Client: The target is a DUF4279 domain-containing protein from Gimesia chilikensis, possibly just one domain of it, and the binder is a nanobody.

Target sequence: MAYFVSRADEAPLDPDRVESILSAGQSIVQWELVSTVPDLQGTCEFRSRMDQIAEVRVFTALISFEGDEDAILEFALWFQSQYDLPLVFGHPAAPAEIELTSIQTVEDLQSAMEDEWG

Starting nanobody: QVQLVESGGGLVQAGGSLRLSCAASGFTFSSRFRRWYRQAPGKEREWVAAIVPLDGIPYYADSVKGRFTISRDNAKNTVYLQMNSLKPEDTAVYYCNVPGRRKDNVRKAYWGQGTQVTVSA

Predicted structure:
Amino acid sequence: MAYFVSRADEAPLDPDRVESILSAGQSIVQWELVSTVPDLQGTCEFRSRMDQIAEVRVFTALISFEGDEDAILEFALWFQSQYDLPLVFGHPAAPAEIELTSIQTVEDLQSAMEDEWG
Amino acid sequence: QVQLVESGGGLVQAGGSLRLSCAASGFTFSSRFRRWYRQAPGKEREWVAAIVPLDGIPYYADSVKGRFTISRDNAKNTVYLQMNSLKPEDTAVYYCNVPGRRKDNVRKAYWGQGTQVTVSA
């Protein structure tokens, strides 16, 4: 499913900041800038501590994910820790977006998803 | 004052098409999802499609993929749902939505009033 992260203030992601974070991330595999596909800025894979994979696609307004849900949640929290502005976590079908700054662990994020998305 | 107003519903034969519109006023939510939901009599409201106006990337529920197309016109602050190959089970009130935020009382969800779509056999 296509989970996403975007800025809580609804502005576009800063592409230089995103590149700086993703090109340096220890768990990021094959960060690549993409210039040949409209709206797609870059791609990578994120490898979780349990060796699970999230496919990461960076667009202007959001980062979208596919793959292992636990890896996706781990990426979202890690990315918030690197990006100095508040981010939100969501899904196109979800009734509410979850602010990541108040979430500390994958388990806490899962609980918030159950509470809000149900 | 923020408003979402749906239009374009009606009665149509199975196999036919309709185009729904959701015009927004009092805001521009270019980075937030604009969504279509529907609710048939006696059923829970279900998500149908979503788009982020800034990127234009569409998302669909499995039940409508290949038949429905969501799009936007940012100059008009309007989102559309083109519904083709309509089936009787698509009969519902269709709602436009912008999602709210967990623990954010100032970023509430917005819903339109709904527009009825009826698909006859």
């Amino acid at each position: 499913m296509a989970y996403f992260v975007s800025r809580a203030d609804e502005a576009p992601l800063d592409p230089d900041r995103v590149e700086s974070i993703l090109s340096a991330g220890q768990s990021i595999v094959q960060w690549e800038l993409v210039s040949t596909v409209p709206d797609l800025q870059g791609t990578c894979e994120f490898r979780s501590r349990m060796d699970q994979i999230a496919e990461v696609r960076v667009f202007t307004a959001l980062i979208s994910f596919e793959g292992d849900e636990d890896a996706i949640l781990e990426f979202a929290l890690w990315f918030q820790s690197q990006y100095d502005l508040p981010l939100v976590f969501g899904h196109p079908a979800a009734p509410a977006e979850i602010e990541l700054t108040s979430i500390q662990t994958v388990e806490d994020l899962q609980s918030a998803m159950e509470d809000e998305w149900g | 004052q923020v408003q979402l107003v749906e239009s374009g519903g009606g009665l149509v034969q199975a196999g036919g098409s309709l185009r729904l519109s959701c015009a927004a006023s009092g805001f521009t939510f270019s980075s937030r999802f604009r969504r279509w939901y529907r609710q048939a009599p006696g059923k829970e409201r279900e998500w149908v499609a979503a788009i982020v106006p800034l990127d234009g990337i569409p998302y669909y529920a499995d039940s409508v993929k290949g038949r429905f197309t969501i799009s936007r016109d940012n100059a008009k602050n309007t989102v559309y749902l083109q519904m083709n190959s309509l089936k009787p089970e698509d009969t519902a009130v269709y709602y436009c939505n912008v999602p709210g935020r967990r623990k954010d009382n100032v970023r509430k969800a917005y819903w339109g009033q709904g527009t009825q779509v009826t698909v006859s056999a």

What is the site like?

Consultant: It consists mostly of strands and loops, with both nonpolar and acidic side chains. All structures and binding outcomes here are computed, not measured. Numbering runs sequentially along each chain and follows no antibody scheme. Each trial alters the parent sequence, meaning the best nanobody so far.

Client: The first trial is Phe29→Leu, in CDR1. What happens?

Consultant: Predicted binding is essentially unchanged, so the parent sequence stays. Phe29 only grazes the target's Glu10 and leucine makes no lasting contact, so there seems little to lose.

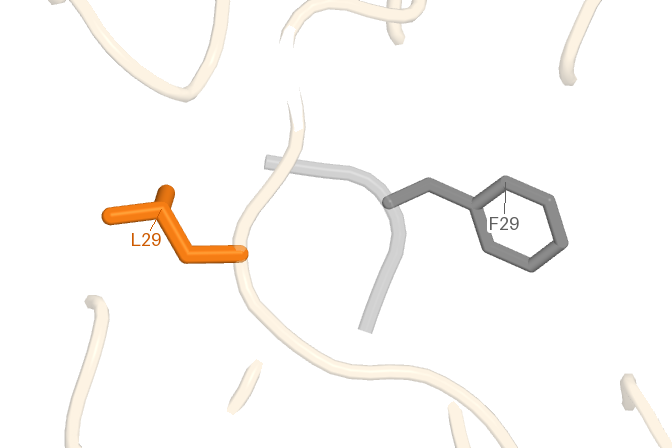
Phe29→Leu, with the old binder overlaid on the new pose, the old side chain gray and the new orange; target residues, blue in close-ups, are too distant to appear here. In every panel, a dashed line is a polar contact in that particular model; the text follows the consensus of the predictions, so the two can differ.

Client: What about Arg101→Gly, in CDR3?

Consultant: There is no clear predicted gain or loss, and arginine stays. It forms salt bridges with the target's Glu10 and Glu97, hydrogen-bonds to the Ala8 backbone and rests against Val88. Glycine gives all that up and the pose shifts, so the contacts don't explain the tolerance.

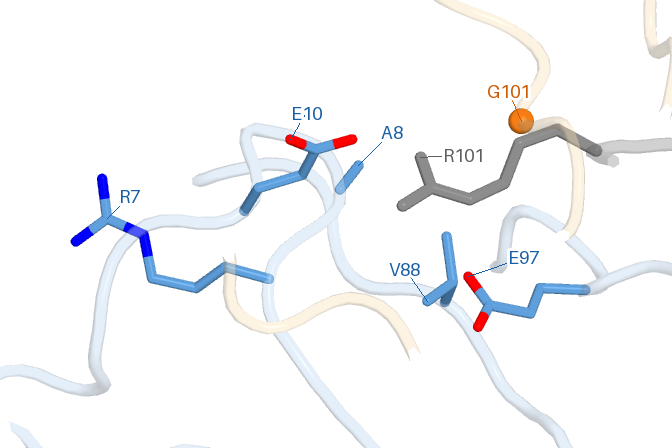
Arg101→Gly, with target residues Arg7, Ala8, Glu10, Val88 and Glu97.

Client: And Phe33→Glu, in CDR1?

Consultant: That brings a large predicted loss and is dropped. The ring lies against the target's Phe4, Leu62 and Pro92, whereas the glutamate variant cannot be placed reliably. A charge is probably costly to bury in this nonpolar patch.

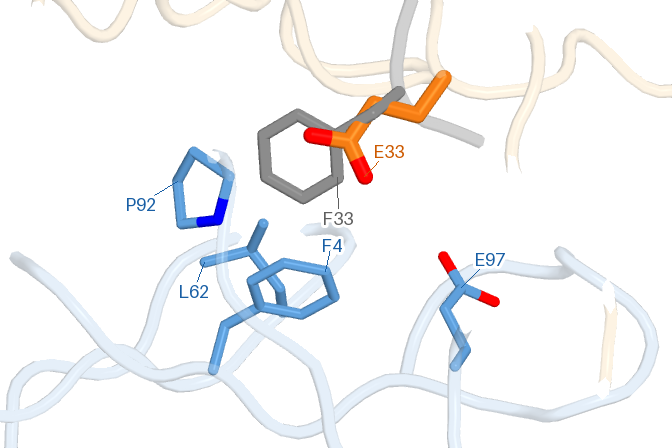
Phe33→Glu, with target residues Phe4, Leu62, Pro92 and Glu97.

Client: How does Phe29→Val fare?

Consultant: The prediction is level with the parent sequence, which stands. Like leucine, valine loses only a faint touch on the target's Glu10, suggesting the ring contributes little.

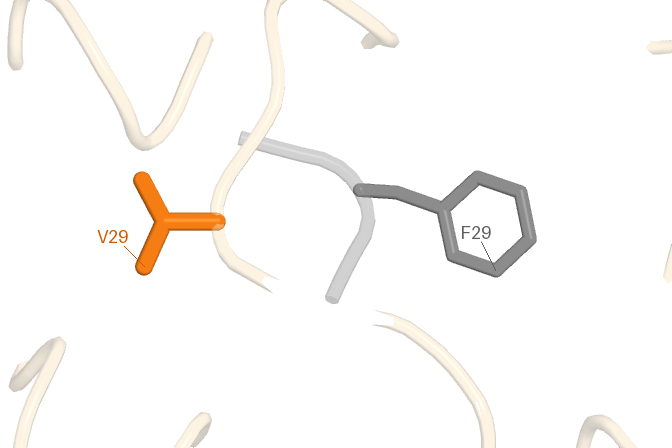
Phe29→Val in overlay, with no target residue near enough to draw.

Client: What does Gly100→Tyr do in CDR3?

Consultant: It is neutral in the predictions and isn't kept. Both residues make a backbone-to-backbone hydrogen bond with the target's Glu97, and the added ring finds no steady partner.

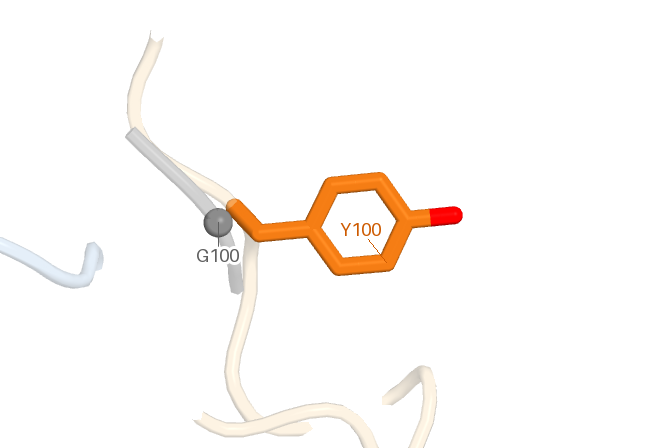
Gly100→Tyr, with no target residue near enough to draw.

Client: And Arg32→Ile, in CDR1?

Consultant: Predicted binding holds steady, and arginine remains. Isoleucine loses the salt bridge to the target's Glu10 but still leans on that residue, so the charge pair appears dispensable.

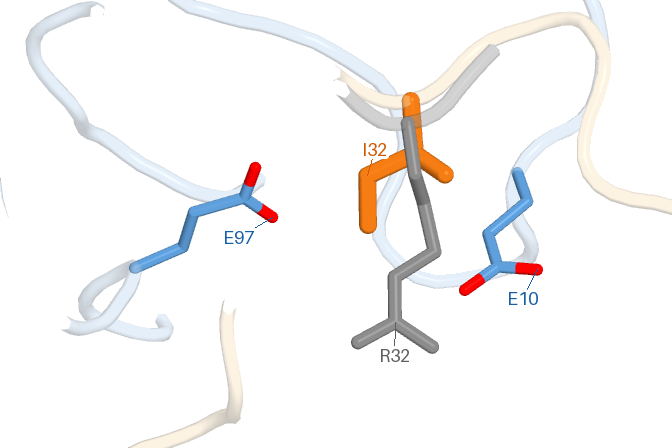
Arg32→Ile, with target residues Glu10 and Glu97.

Client: Next door, what about Ser31→Thr?

Consultant: It gives a predicted gain and enters the parent sequence. Threonine preserves serine's packing against the target's Glu10 and the hydrogen bond to its backbone, and also reaches the target's Ala61. The extra methyl group plausibly fills space while the hydroxyl stays available.

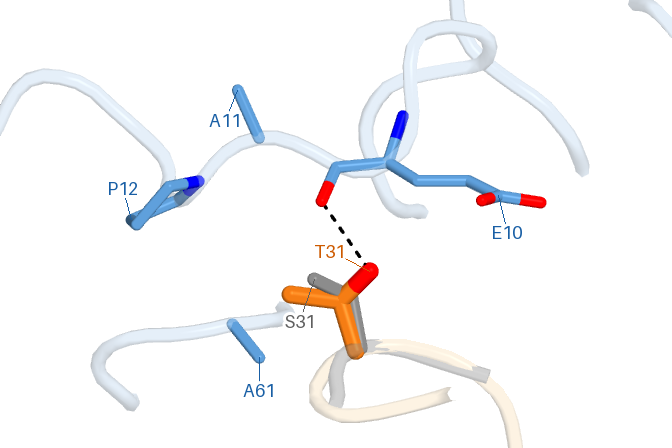
Ser31→Thr, with target residues Glu10, Ala11, Pro12 and Ala61.

Client: What comes of pairing Thr28→His in CDR1 with Asp104→Gly in CDR3?

Consultant: The pair yields a predicted gain, and both changes carry forward. Neither residue at position 28 has a steady target contact. Asp104 sits near the target's Glu99, also negative, which glycine merely brushes. Relief of that repulsion is a reasonable inference, but neither change is tested alone.

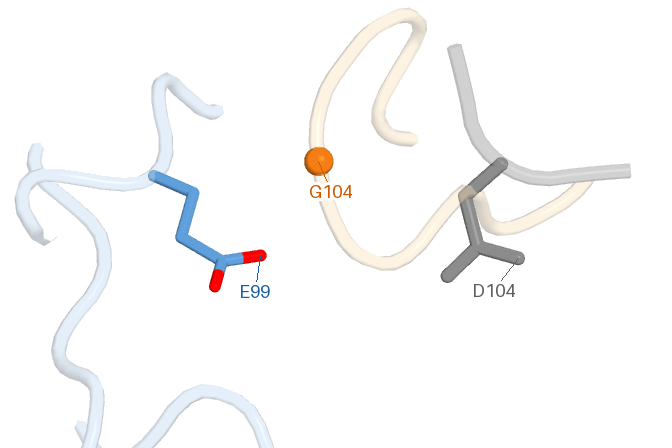
Asp104→Gly in overlay, with target residue Glu99.

Client: And Leu54→Gly in CDR2 with Gly100→Ser in CDR3?

Consultant: A large predicted loss follows, so neither is kept. In the parent sequence, Leu54 nestles against the target's Pro12, Thr60 and Ala61, and Gly100 bonds to the target's Glu97 backbone. The variant has no dependable pose. Losing leucine's bulk may be responsible, though the two effects can't be separated.

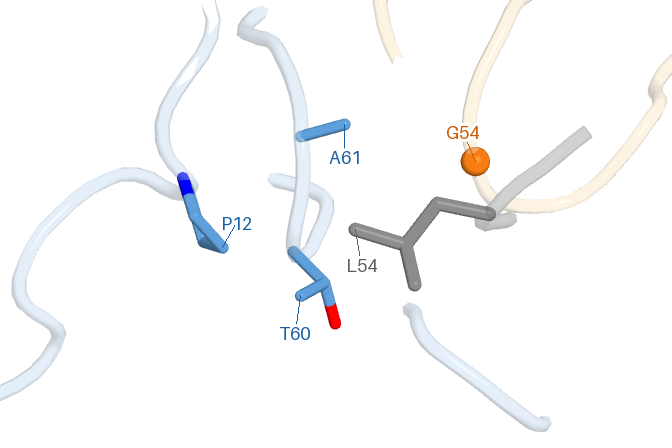
Leu54→Gly, with target residues Pro12, Thr60 and Ala61.

Client: How about Leu54→Phe with Asp55→Pro, both in CDR2?

Consultant: This trial ends in a predicted loss and is set aside. Phenylalanine meets the target's Asp39 and Thr60 but misses Pro12 and Ala61. Proline also touches Asp39, while aspartate's hydrogen bonds to the target's Thr60 and Ala61 backbone disappear. A bulkier, stiffer loop may fit less well, through either change or both.

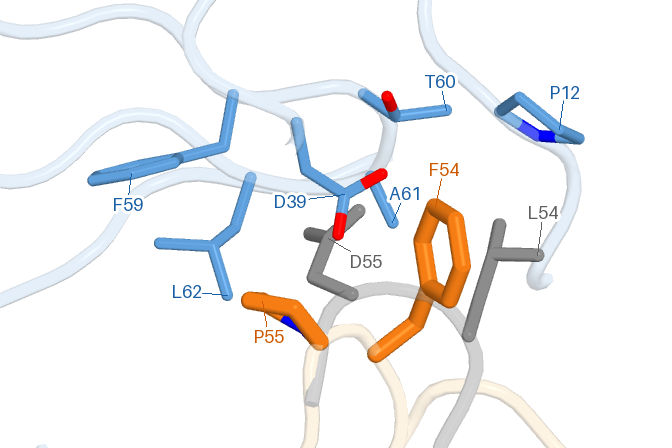
Leu54→Phe and Asp55→Pro, with target residues including Pro12, Asp39, Thr60 and Ala61.

Client: What happens with Gly100→Leu?

Consultant: The result is a predicted gain, and leucine joins the parent sequence. It trades glycine's backbone bond with the target's Glu97 for packing against Glu10, a contact tyrosine did not make. The binder's Arg35 gains a salt bridge to Glu97, while its Arg32 loses one to Glu10 and bonds to the target's Arg7 backbone. The benefit may come from this wider rearrangement as well as leucine's own fit.

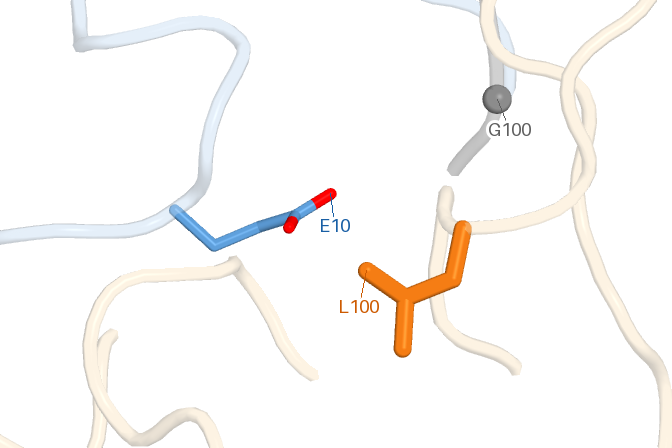
Gly100→Leu in overlay, with target residue Glu10.

Client: And Thr31→Ile together with Phe33→Ser, in CDR1?

Consultant: The predicted loss is large, and both are discarded. Isoleucine lacks threonine's hydrogen bond and only skims the target's Glu10. Serine abandons the target's Phe4, Leu62 and Pro92 and scarcely reaches Glu97. That fits a need for the ring at position 33, although either change could contribute.

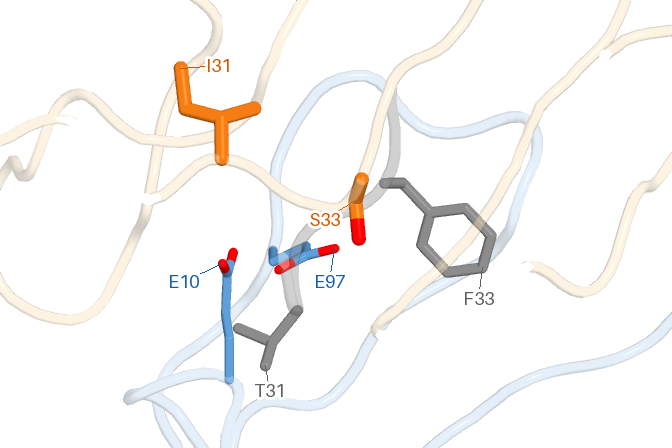
Thr31→Ile and Phe33→Ser in overlay, with target residues Glu10 and Glu97.

Client: What does Asp55→Tyr do on its own?

Consultant: It produces a predicted loss, so aspartate stays. Tyrosine removes a like charge near the target's Asp39, packs there and bonds to the Thr60 and Ala61 backbone, all of which looks favorable. The cost may lie elsewhere: the binder's Thr31 loses packing against the target's Glu10 and Pro12, and the binder's Arg35 loses its salt bridge.

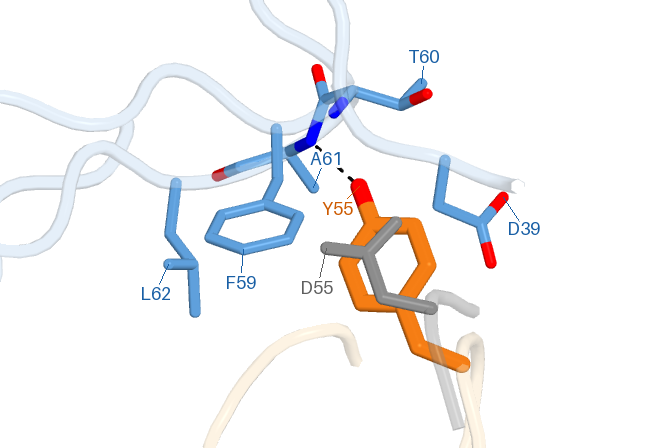
Asp55→Tyr, with target residues Asp39, Phe59, Thr60, Ala61 and Leu62.

Client: How does Arg107→Leu fare in CDR3?

Consultant: Predicted binding stays about the same, and arginine is retained. Leucine gives up salt bridges to the target's Glu10 and Glu99 and contact with Ala8, but keeps the backbone bond to Glu97 and settles against Val88. That packing, plus a new backbone bond from the binder's Ala109 to the target's Pro95, may compensate.

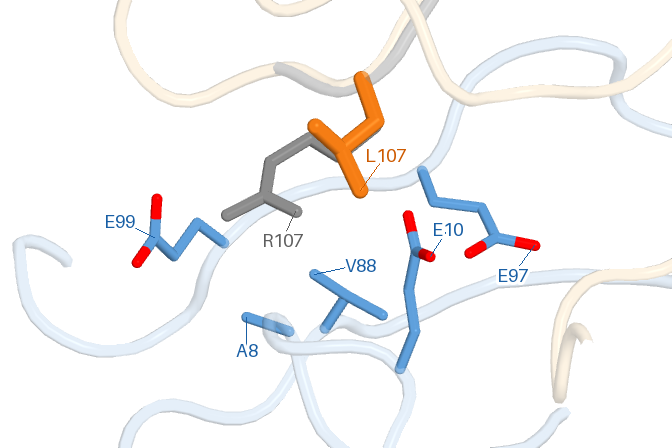
Arg107→Leu, with target residues Ala8, Glu10, Val88, Glu97 and Glu99.

Client: And Pro99→His, in the same loop?

Consultant: It is rejected with a large predicted loss. Proline rests on the target's Glu97, and with histidine no trustworthy complex emerges. Proline may hold CDR3 in shape, or histidine may simply be too big.

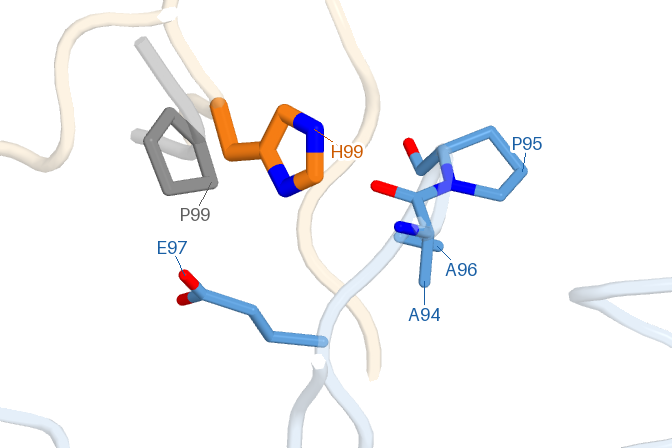
Pro99→His, with target residues Ala94, Pro95, Ala96 and Glu97.

Client: What about Val52→Thr, in CDR2?

Consultant: Here there is a predicted loss, so valine remains. It lightly touches the target's Ala61 and Leu62, while threonine sits more firmly on Leu62. However, the binder's Thr31 loses its hydrogen bond to the target's Glu10 and its packing on Pro12 and Ala61, which may outweigh the new contact.

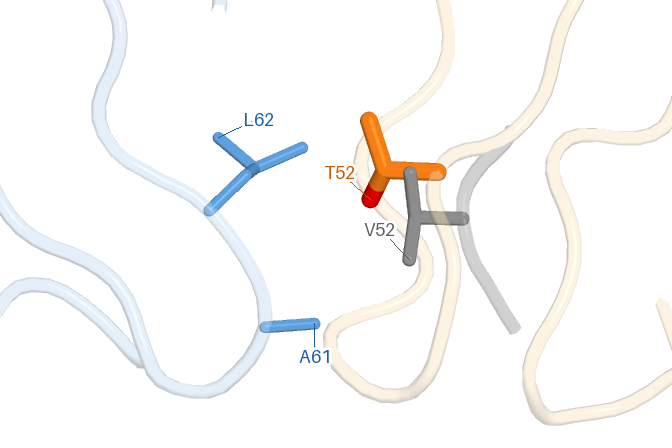
Val52→Thr, with target residues Ala61 and Leu62.

Client: And Tyr59→Leu, also in CDR2?

Consultant: A large predicted loss leaves the parent sequence as it is. Leucine keeps tyrosine's contact with the target's Pro92 and adds Met1, so local contacts don't explain the drop. The binder's Thr31 loses its hold on the target's Glu10 and Pro12, hinting that the ring helps seat the nanobody.

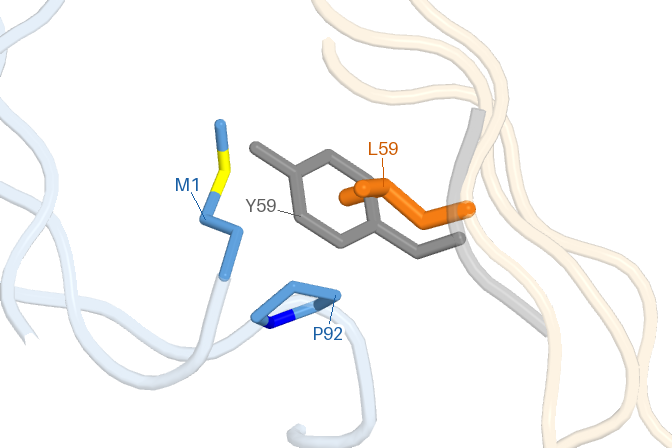
Tyr59→Leu, with target residues Met1 and Pro92.

Client: Which design is best overall?

Consultant: The one carrying Thr28→His, Ser31→Thr, Gly100→Leu and Asp104→Gly. It shows a large predicted gain over the start, with a confidently modelled interface.

Final nanobody: QVQLVESGGGLVQAGGSLRLSCAASGFHFSTRFRRWYRQAPGKEREWVAAIVPLDGIPYYADSVKGRFTISRDNAKNTVYLQMNSLKPEDTAVYYCNVPLRRKGNVRKAYWGQGTQVTVSA

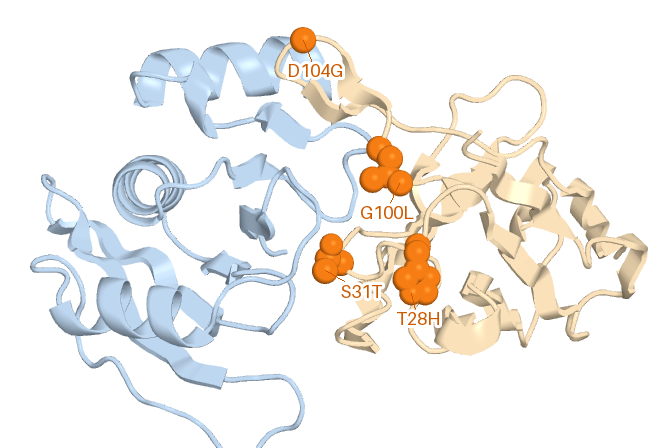
The whole final complex, with the target pale blue, the binder pale orange and side chains that differ from the start as orange spheres.

Client: So what does this target want from a binder?

Consultant: The predictions favor aromatic binder residues around the target's Pro92: Phe33, which also covers the target's Phe4 and Leu62, and Tyr59. The binder's Arg35, Tyr37 and Trp47 hydrogen-bond to the backbone of the Pro92 loop, though no trial tests them.

Elsewhere on the binder, they favor a small, hydroxyl-bearing threonine at 31, proline at 99 and leucine at 100, with Val52, Leu54 and Asp55 left in place. An uncharged residue at 104 also looks suitable, but the evidence for 54 and 104 comes only from paired changes. Position 29 tolerates smaller nonpolar residues, and the arginines at 32, 101 and 107 can each be replaced singly, despite their acidic partners.

The predictions argue against a charge in place of Phe33, leucine for Tyr59, histidine for Pro99, and CDR2 changes that add local contacts while loosening Thr31's grip on the target.